Engineer: The target is type II secretion system protein N from Vibrio, possibly just one domain of it: MLSAKGSQSSNQVSSEFSASVTPNRQYQSEAWFKPEDEFPNGMRQQLSWLGNPDGQGRYSFNYQGRF

The starting design is an 82-residue minibinder: GRFTFTLTLSSDDDDEEELLSLKHAIADAITEEVEKALPGVPITVEEDDNTITIDLDVDLADQLVVTGIIEDTIFEELRKFA

Co-folded model of the target and the binder:
Amino acid sequence: MLSAKGSQSSNQVSSEFSASVTPNRQYQSEAWFKPEDEFPNGMRQQLSWLGNPDGQGRYSFNYQGRF
Amino acid sequence: GRFTFTLTLSSDDDDEEELLSLKHAIADAITEEVEKALPGVPITVEEDDNTITIDLDVDLADQLVVTGIIEDTIFEELRKFA
Repeated sequence: MLSAKGSQSSNQVSSEFSASVTPNRQYQSEAWFKPEDEFPNGMRQQLSWLGNPDGQGRYSFNYQGRF
Repeated sequence: GRFTFTLTLSSDDDDEEELLSLKHAIADAITEEVEKALPGVPITVEEDDNTITIDLDVDLADQLVVTGIIEDTIFEELRKFA
């Protein structure tokens, strides 16, 4: 199994990413995004297309399957 | 503003040669795809151990675009090595 985990953080936004693939071509990918205190108000309305944030303010995405 | 993305690679079987090859492939692919998306923007992509660090200075909207590009690129390279 090969895996990658990445992140970035600032006073405007933080995010994390992880992905894994197996030798039998199965994958799993997870990501979250969190607008921080200095995230511009003009961009906040665009977050509604991402759905609802969790109790920590994170917008999460999860994908899995075969390729 | 300043954007720094750090990623770490791992493998279940601790194949160091494969991880090194994957790291080089991901770093090269990220450089290529980000330069296509943001022509003329200076980008630094550094490799150290199992880690890649990507640095550039762009506004928030471009940072979000670059994050998506980096994440998609990582996934595509993982698929090629599987």

What does the site look like?

Analyst: The binder's first strand pairs with a target strand through backbone hydrogen bonds to target S3, K5 and S7. Its second helix lies across a largely hydrophobic surface, from target F39, P40 and M43, past F17 and Y27, to V21 and F67. Its first helix meets target L2. These structures and all binding effects, however plausible, are predictions rather than measurements.

Engineer: What is the net effect of giving the binder T6V, L7I, E18Q and A82D?

Analyst: A large predicted loss. Binder A82 rests against target V21 and F67, whereas aspartate leaves both and only grazes target R25. A charge may suit that greasy patch poorly. The other three positions keep their contacts, but the trial cannot clear them of blame.

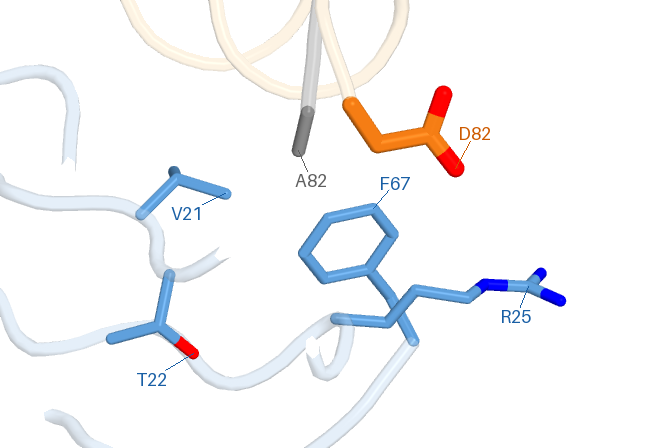
A82D, with the old side chain gray, the new one orange, and target V21, T22, R25 and F67 blue. Each close-up shows one of several predicted models, with close polar atoms joined by dashes; a bond that most other predictions lack is treated as absent in the text.

Engineer: Does S10A alone retain, exceed or fall short of the starting design's binding?

Analyst: It falls short in the prediction. Serine and alanine make the same backbone hydrogen bond with target S3, so the contacts do not explain the loss.

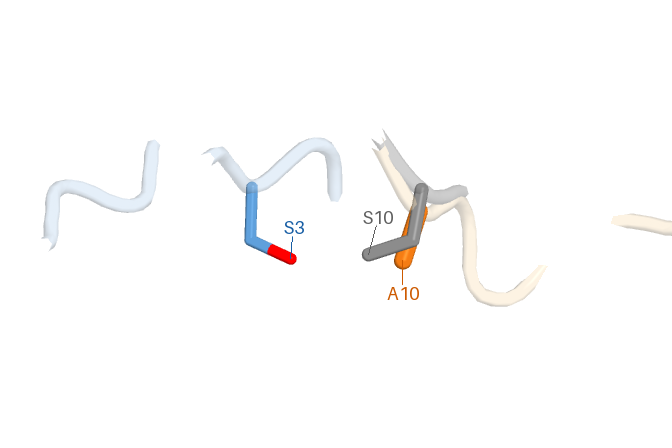
S10A beside target S3.

Engineer: How would binding shift with E18R?

Analyst: It is predicted to strengthen, and this becomes the working design. Glutamate hardly reaches target L2, while arginine lies against it, probably using the hydrocarbon part of its long side chain. Binder D12 also gains a hydrogen bond to the backbone of target M1.

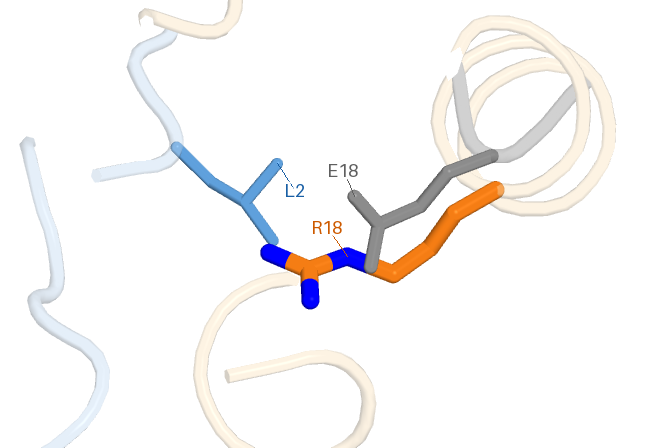
E18R beside target L2.

Engineer: How would you describe the impact of L9M, Q63F and F75E?

Analyst: Negative, by prediction. Binder M9 loosens the contact with target A4, although F63 settles against target Q8 and V13, and E75 hydrogen-bonds to target Y27 and S29. Those bonds may not repay the cost of stripping water from a carboxylate, but the three effects are inseparable here.

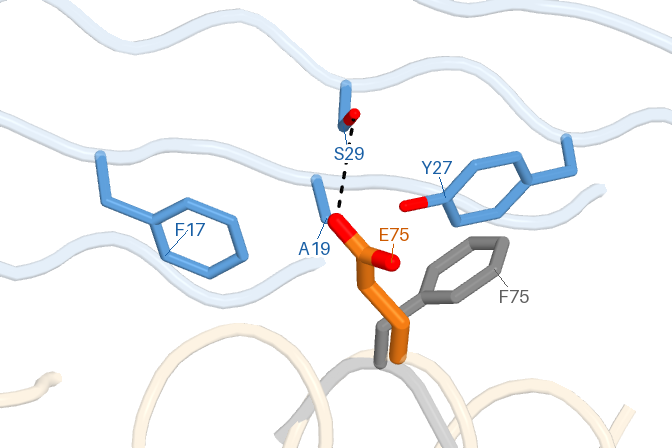
F75E among target F17, A19, Y27 and S29.

Engineer: Is a variant with T6N, S10L and I74N worth synthesizing for tighter binding?

Analyst: No, it is expected to bind far worse. The strand pairing survives, but binder position 74 now offers a polar amide to the ring of target F17, and binder R18 slips off target L2. Asparagine also favors strands less than threonine does, which could matter at position 6.

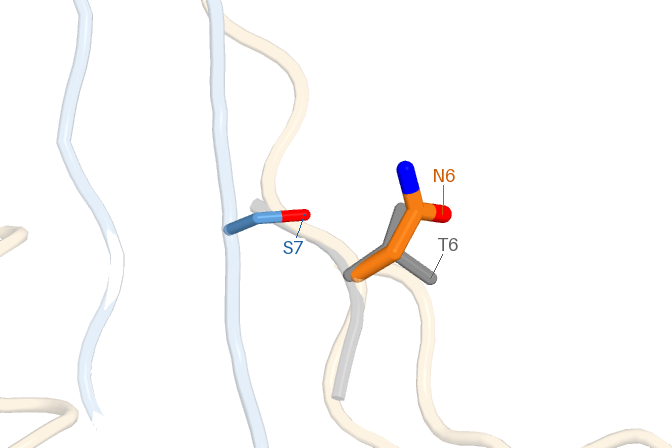
T6N beside target S7.

Engineer: What is the net result of F5S, T8Y, D12W and L60Y?

Analyst: A large loss in computed binding. Binder S5 hydrogen-bonds to target Q8 but no longer covers target G6 and S7. Binder Y60 gains a backbone hydrogen bond to target Q12 while abandoning target V13 and F39. The lost packing plausibly outweighs the new bonds.

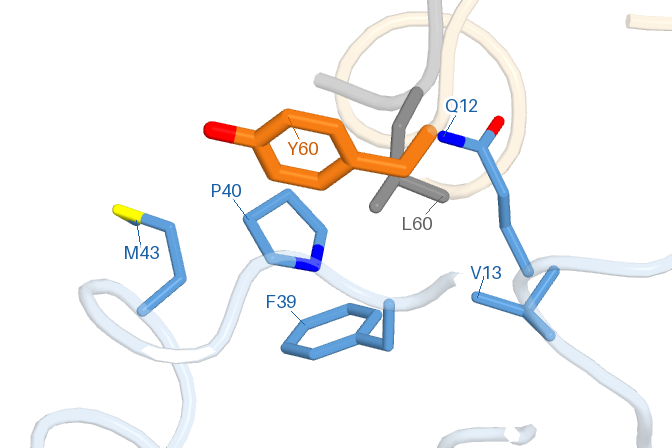
L60Y among target Q12, V13, F39, P40 and M43.

Engineer: How does a variant with L19V, L60K and I74F measure up to the working design?

Analyst: It is predicted to fall far short. Binder K60 keeps target Q12 but loses all of leucine's hydrophobic partners, as might happen when a charge avoids a nonpolar surface. Binder F74 adds target A4, yet V19 and R18 lose target L2, and F75 loses target Y27, so the damage may be spread out.

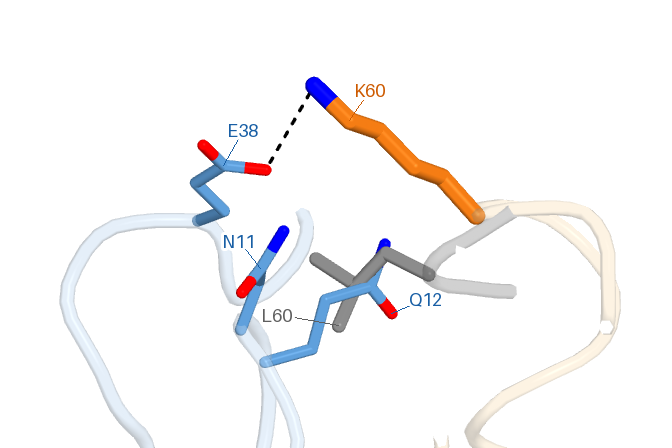
L60K near target N11, Q12 and E38, with the old binder laid onto the new pose.

Engineer: Which way would binding move with F3M, L7I, S11W and R79M?

Analyst: It is expected to weaken sharply. The methionines preserve the contacts with target Q8 and F67, and binder I7 changes little. Binder W11 now leans on target L2 while R18 leaves it, so the bulky ring may merely displace an existing contact. No single cause stands out.

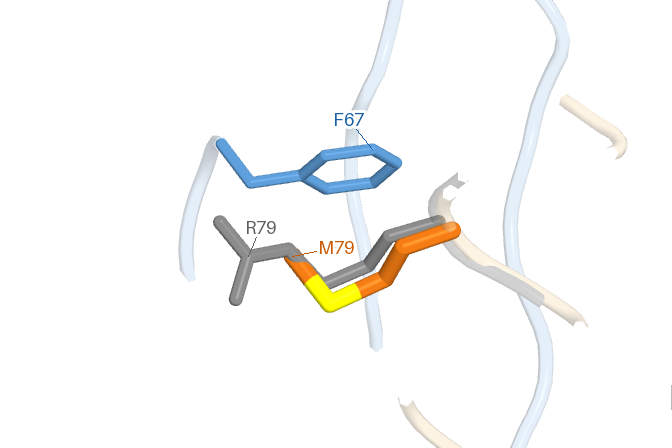
R79M beside target F67.

Engineer: What impact does E71Y have?

Analyst: A negative one, as modelled. Both side chains lie against target F17, and binder L7 even gains contacts with target A4 and K5. The contacts leave the loss unexplained, but evidently placing one ring beside another is no guarantee of improvement.

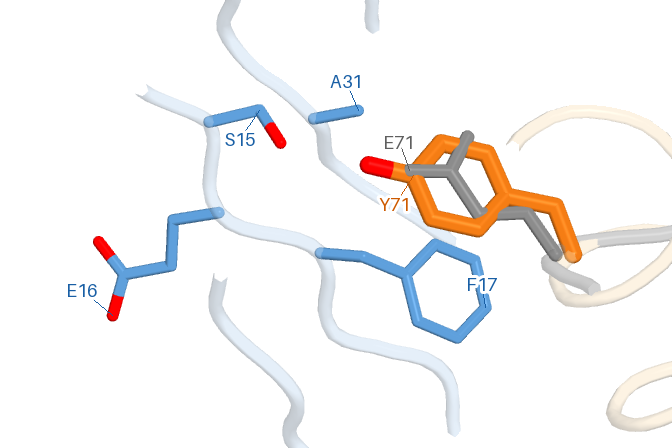
E71Y near target S15, E16, F17 and A31.

Engineer: Would F5Y, L60A and R79K be worth making together?

Analyst: Yes, predicted binding improves, and all three enter the working design. Binder Y5 still covers target G6, S7 and Q8, and K79 keeps target F67. The small A60 retains target Q12, F39 and P40 while giving up V13 and M43. Binder A61 now meets target M43, and binder Q63 hydrogen-bonds to target S10 and Q12. Less bulk may let the helix seat better, though no mutation is isolated.

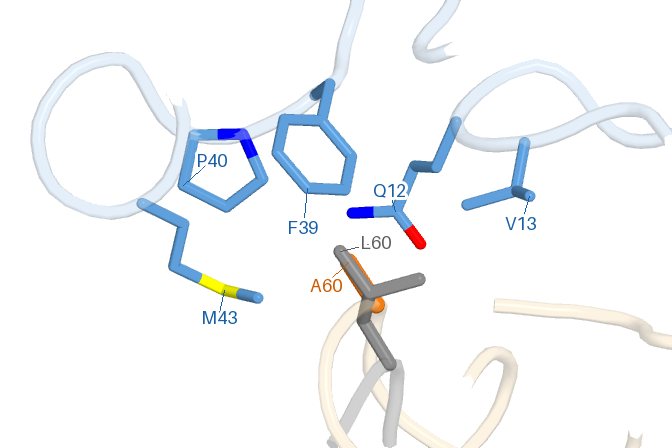
L60A among target Q12, V13, F39, P40 and M43.

Engineer: What is the net effect of F75L?

Analyst: A predicted gain, which is carried forward. Leucine keeps the contact with target Y27, and binder K79 now reaches that ring too. A smaller hydrophobic side chain seems to leave room for its neighbor one helical turn away.

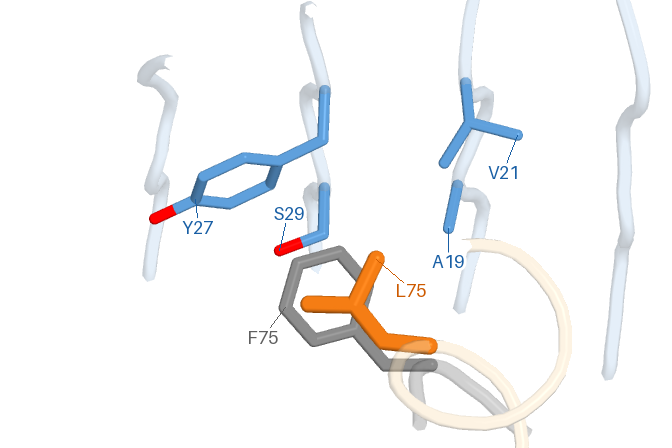
F75L among target A19, V21, Y27 and S29.

Engineer: Does Y5L match, beat or trail the working design?

Analyst: It trails in predicted binding. Leucine holds on to target Q8 but loses G6 and S7. Glycine leaves the target's backbone exposed, and a broad, flat ring probably covers that spot better than a branched chain.

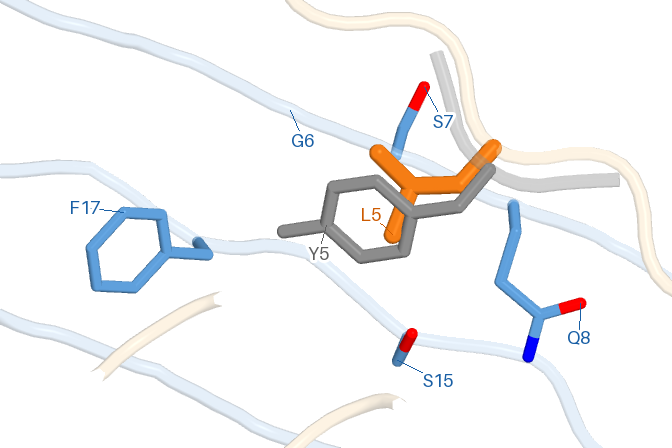
Y5L near target G6, S7, Q8, S15 and F17.

Engineer: How would binding respond to A61R?

Analyst: It is not expected to shift appreciably, so alanine stays. Either residue touches target M43, and arginine's extra length and charge bring no new steady contact.

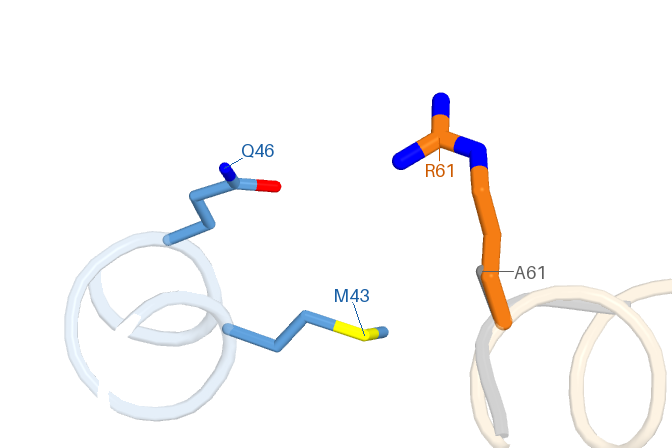
A61R beside target M43 and Q46.

Engineer: How would you rate S10M, A60T and K79Y?

Analyst: Negative, according to the prediction. Binder M10 adds packing against target S3 and K5, T60 reaches target M43, and Y79 trades target Y27 for a hydrogen bond to target R25. However, binder A61 loses target M43, and L64 loses target V13 and F33. The local gains may come at the expense of the helix's overall fit.

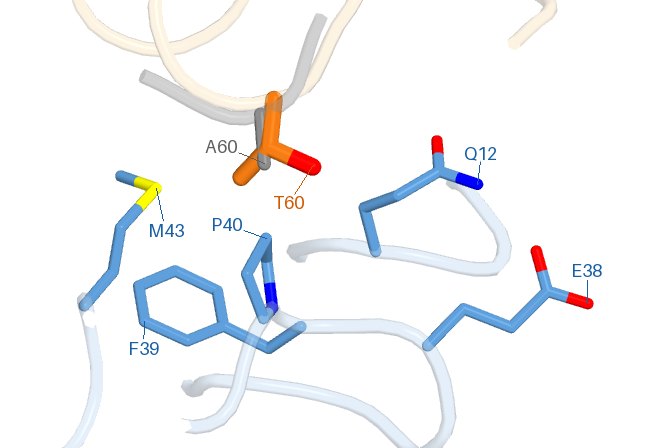
A60T among target Q12, E38, F39, P40 and M43.

Engineer: For tighter binding, should I synthesize a variant with Y5S, T6Q, T8M and L78V?

Analyst: No, its computed binding is much worse. Serine again uncovers target G6 and S7, and the shorter binder V78 no longer reaches target A19. Binder R18 also loses target L2. Packing thins in several places, and additions such as binder M8 against target K5 apparently cannot compensate.

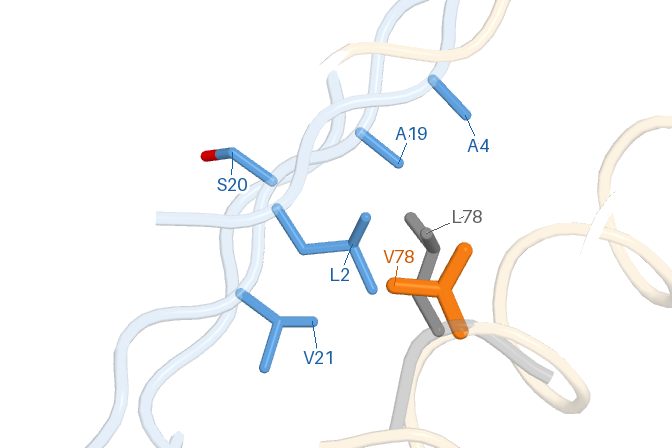
L78V among target L2, A4, A19, S20 and V21.

Engineer: On balance, what does A82Q do?

Analyst: It has essentially no predicted effect, and the working design keeps alanine. Glutamine retains target V21 and exchanges target F67 for L2, T22 and P23. The binder's end thus appears to tolerate a neutral polar residue.

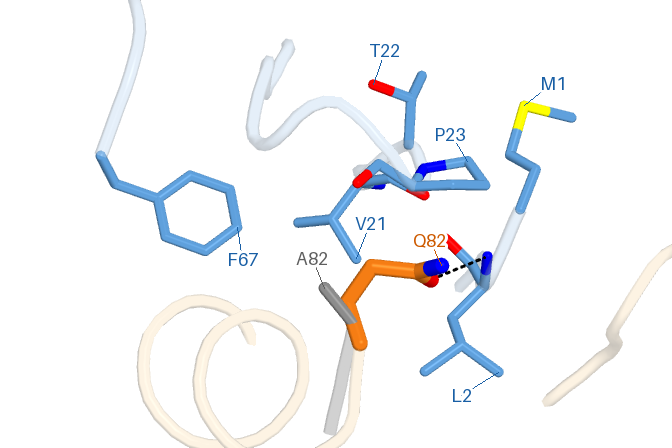
A82Q near target L2, V21, T22, P23 and F67.

Engineer: With F3R, L9Y and A60G, is binding retained, exceeded or reduced?

Analyst: Greatly reduced, in the prediction. Binder G60 makes a backbone hydrogen bond to target Q12 but loses the packing against target Q12, F39 and P40, and glycine can also loosen a helix. Binder Y9 moves from target A4 to L2, while R3 adds a hydrogen bond to target Q8. Any of the three could contribute.

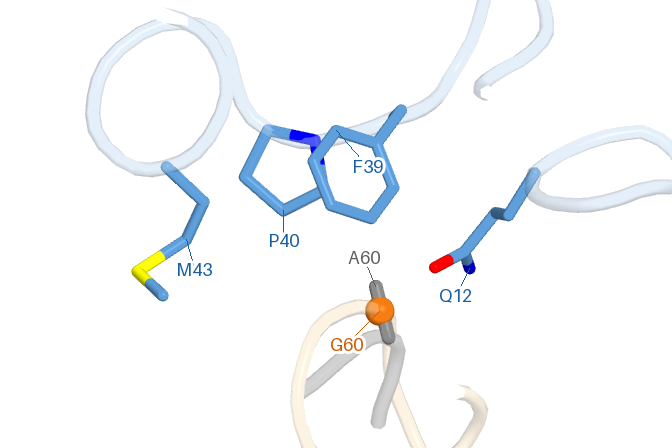
A60G among target Q12, F39, P40 and M43.

Engineer: How would binding shift with A60S, E71Q and K79L?

Analyst: It is predicted to weaken. Binder positions 71 and 79 keep their partners, while S60 gains a backbone hydrogen bond to target Q12 and loses target F39. Serine may suit that ring less than alanine does, though two charges also disappear in this trial.

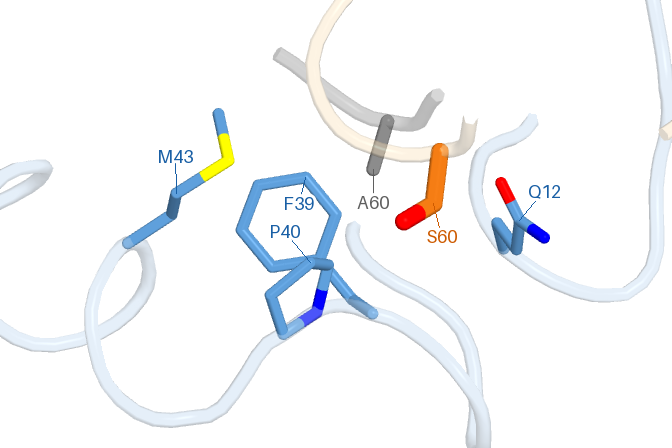
A60S among target Q12, F39, P40 and M43.

Engineer: What is the impact of T4V, S10A, I52V and T67I?

Analyst: Positive, as computed, and all four join the working design. Binder I67 sits against target S15, which threonine only brushes, and L78 gains target S3. Binder V4 still just skims the target, V52 has no steady contact, and A10 keeps its backbone bond. Since S10A alone is unfavorable in the starting design, either its companions outweigh it or the changed background removes its cost.

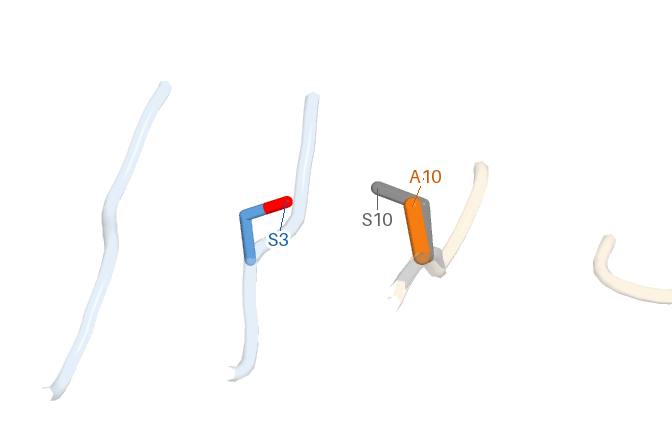
S10A next to target S3.

Engineer: Which design is best overall?

Analyst: The one carrying T4V, F5Y, S10A, E18R, I52V, L60A, T67I, F75L and R79K, which is predicted to bind far better than the start, with a confidently modelled interface: GRFVYTLTLASDDDDEERLLSLKHAIADAITEEVEKALPGVPITVEEDDNTVTIDLDVDAADQLVVIGIIEDTILEELKKFA

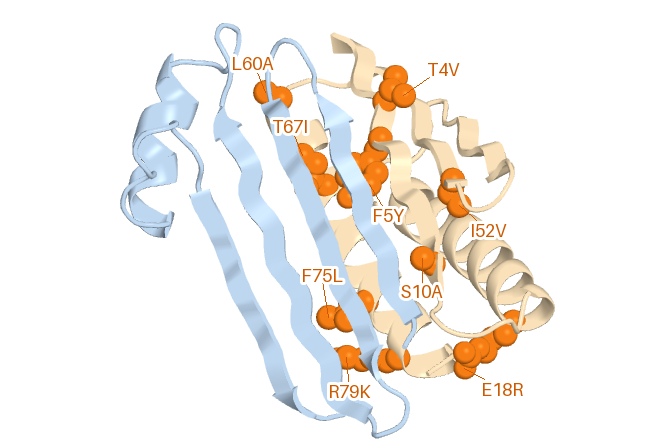
The final complex, with the target pale blue, the binder pale orange, and side chains that differ from the start as orange spheres.

Engineer: So what does this target want from a binder?

Analyst: The predictions favor a strand paired through the backbone at binder positions 6, 8 and 10, with an aromatic ring at 5 over target G6 to Q8. They also favor arginine at binder 18 against target L2.

Along the binder's second helix, they favor moderately sized hydrophobic residues, most clearly leucine at 75 against target Y27. Alanine at 60 by target F39 and P40, isoleucine at 67 and 74 by target S15 and F17, and leucine at 78 over target A19 and V21 fit that picture, although their support comes from combined mutations.

They argue against removing the ring at 5 or placing tyrosine at 71, and more tentatively against glycine, polar or charged residues at 60, polar residues at 74 and 75, and aspartate at 82. Variants that gain hydrogen bonds while giving up hydrophobic packing are usually predicted to bind worse.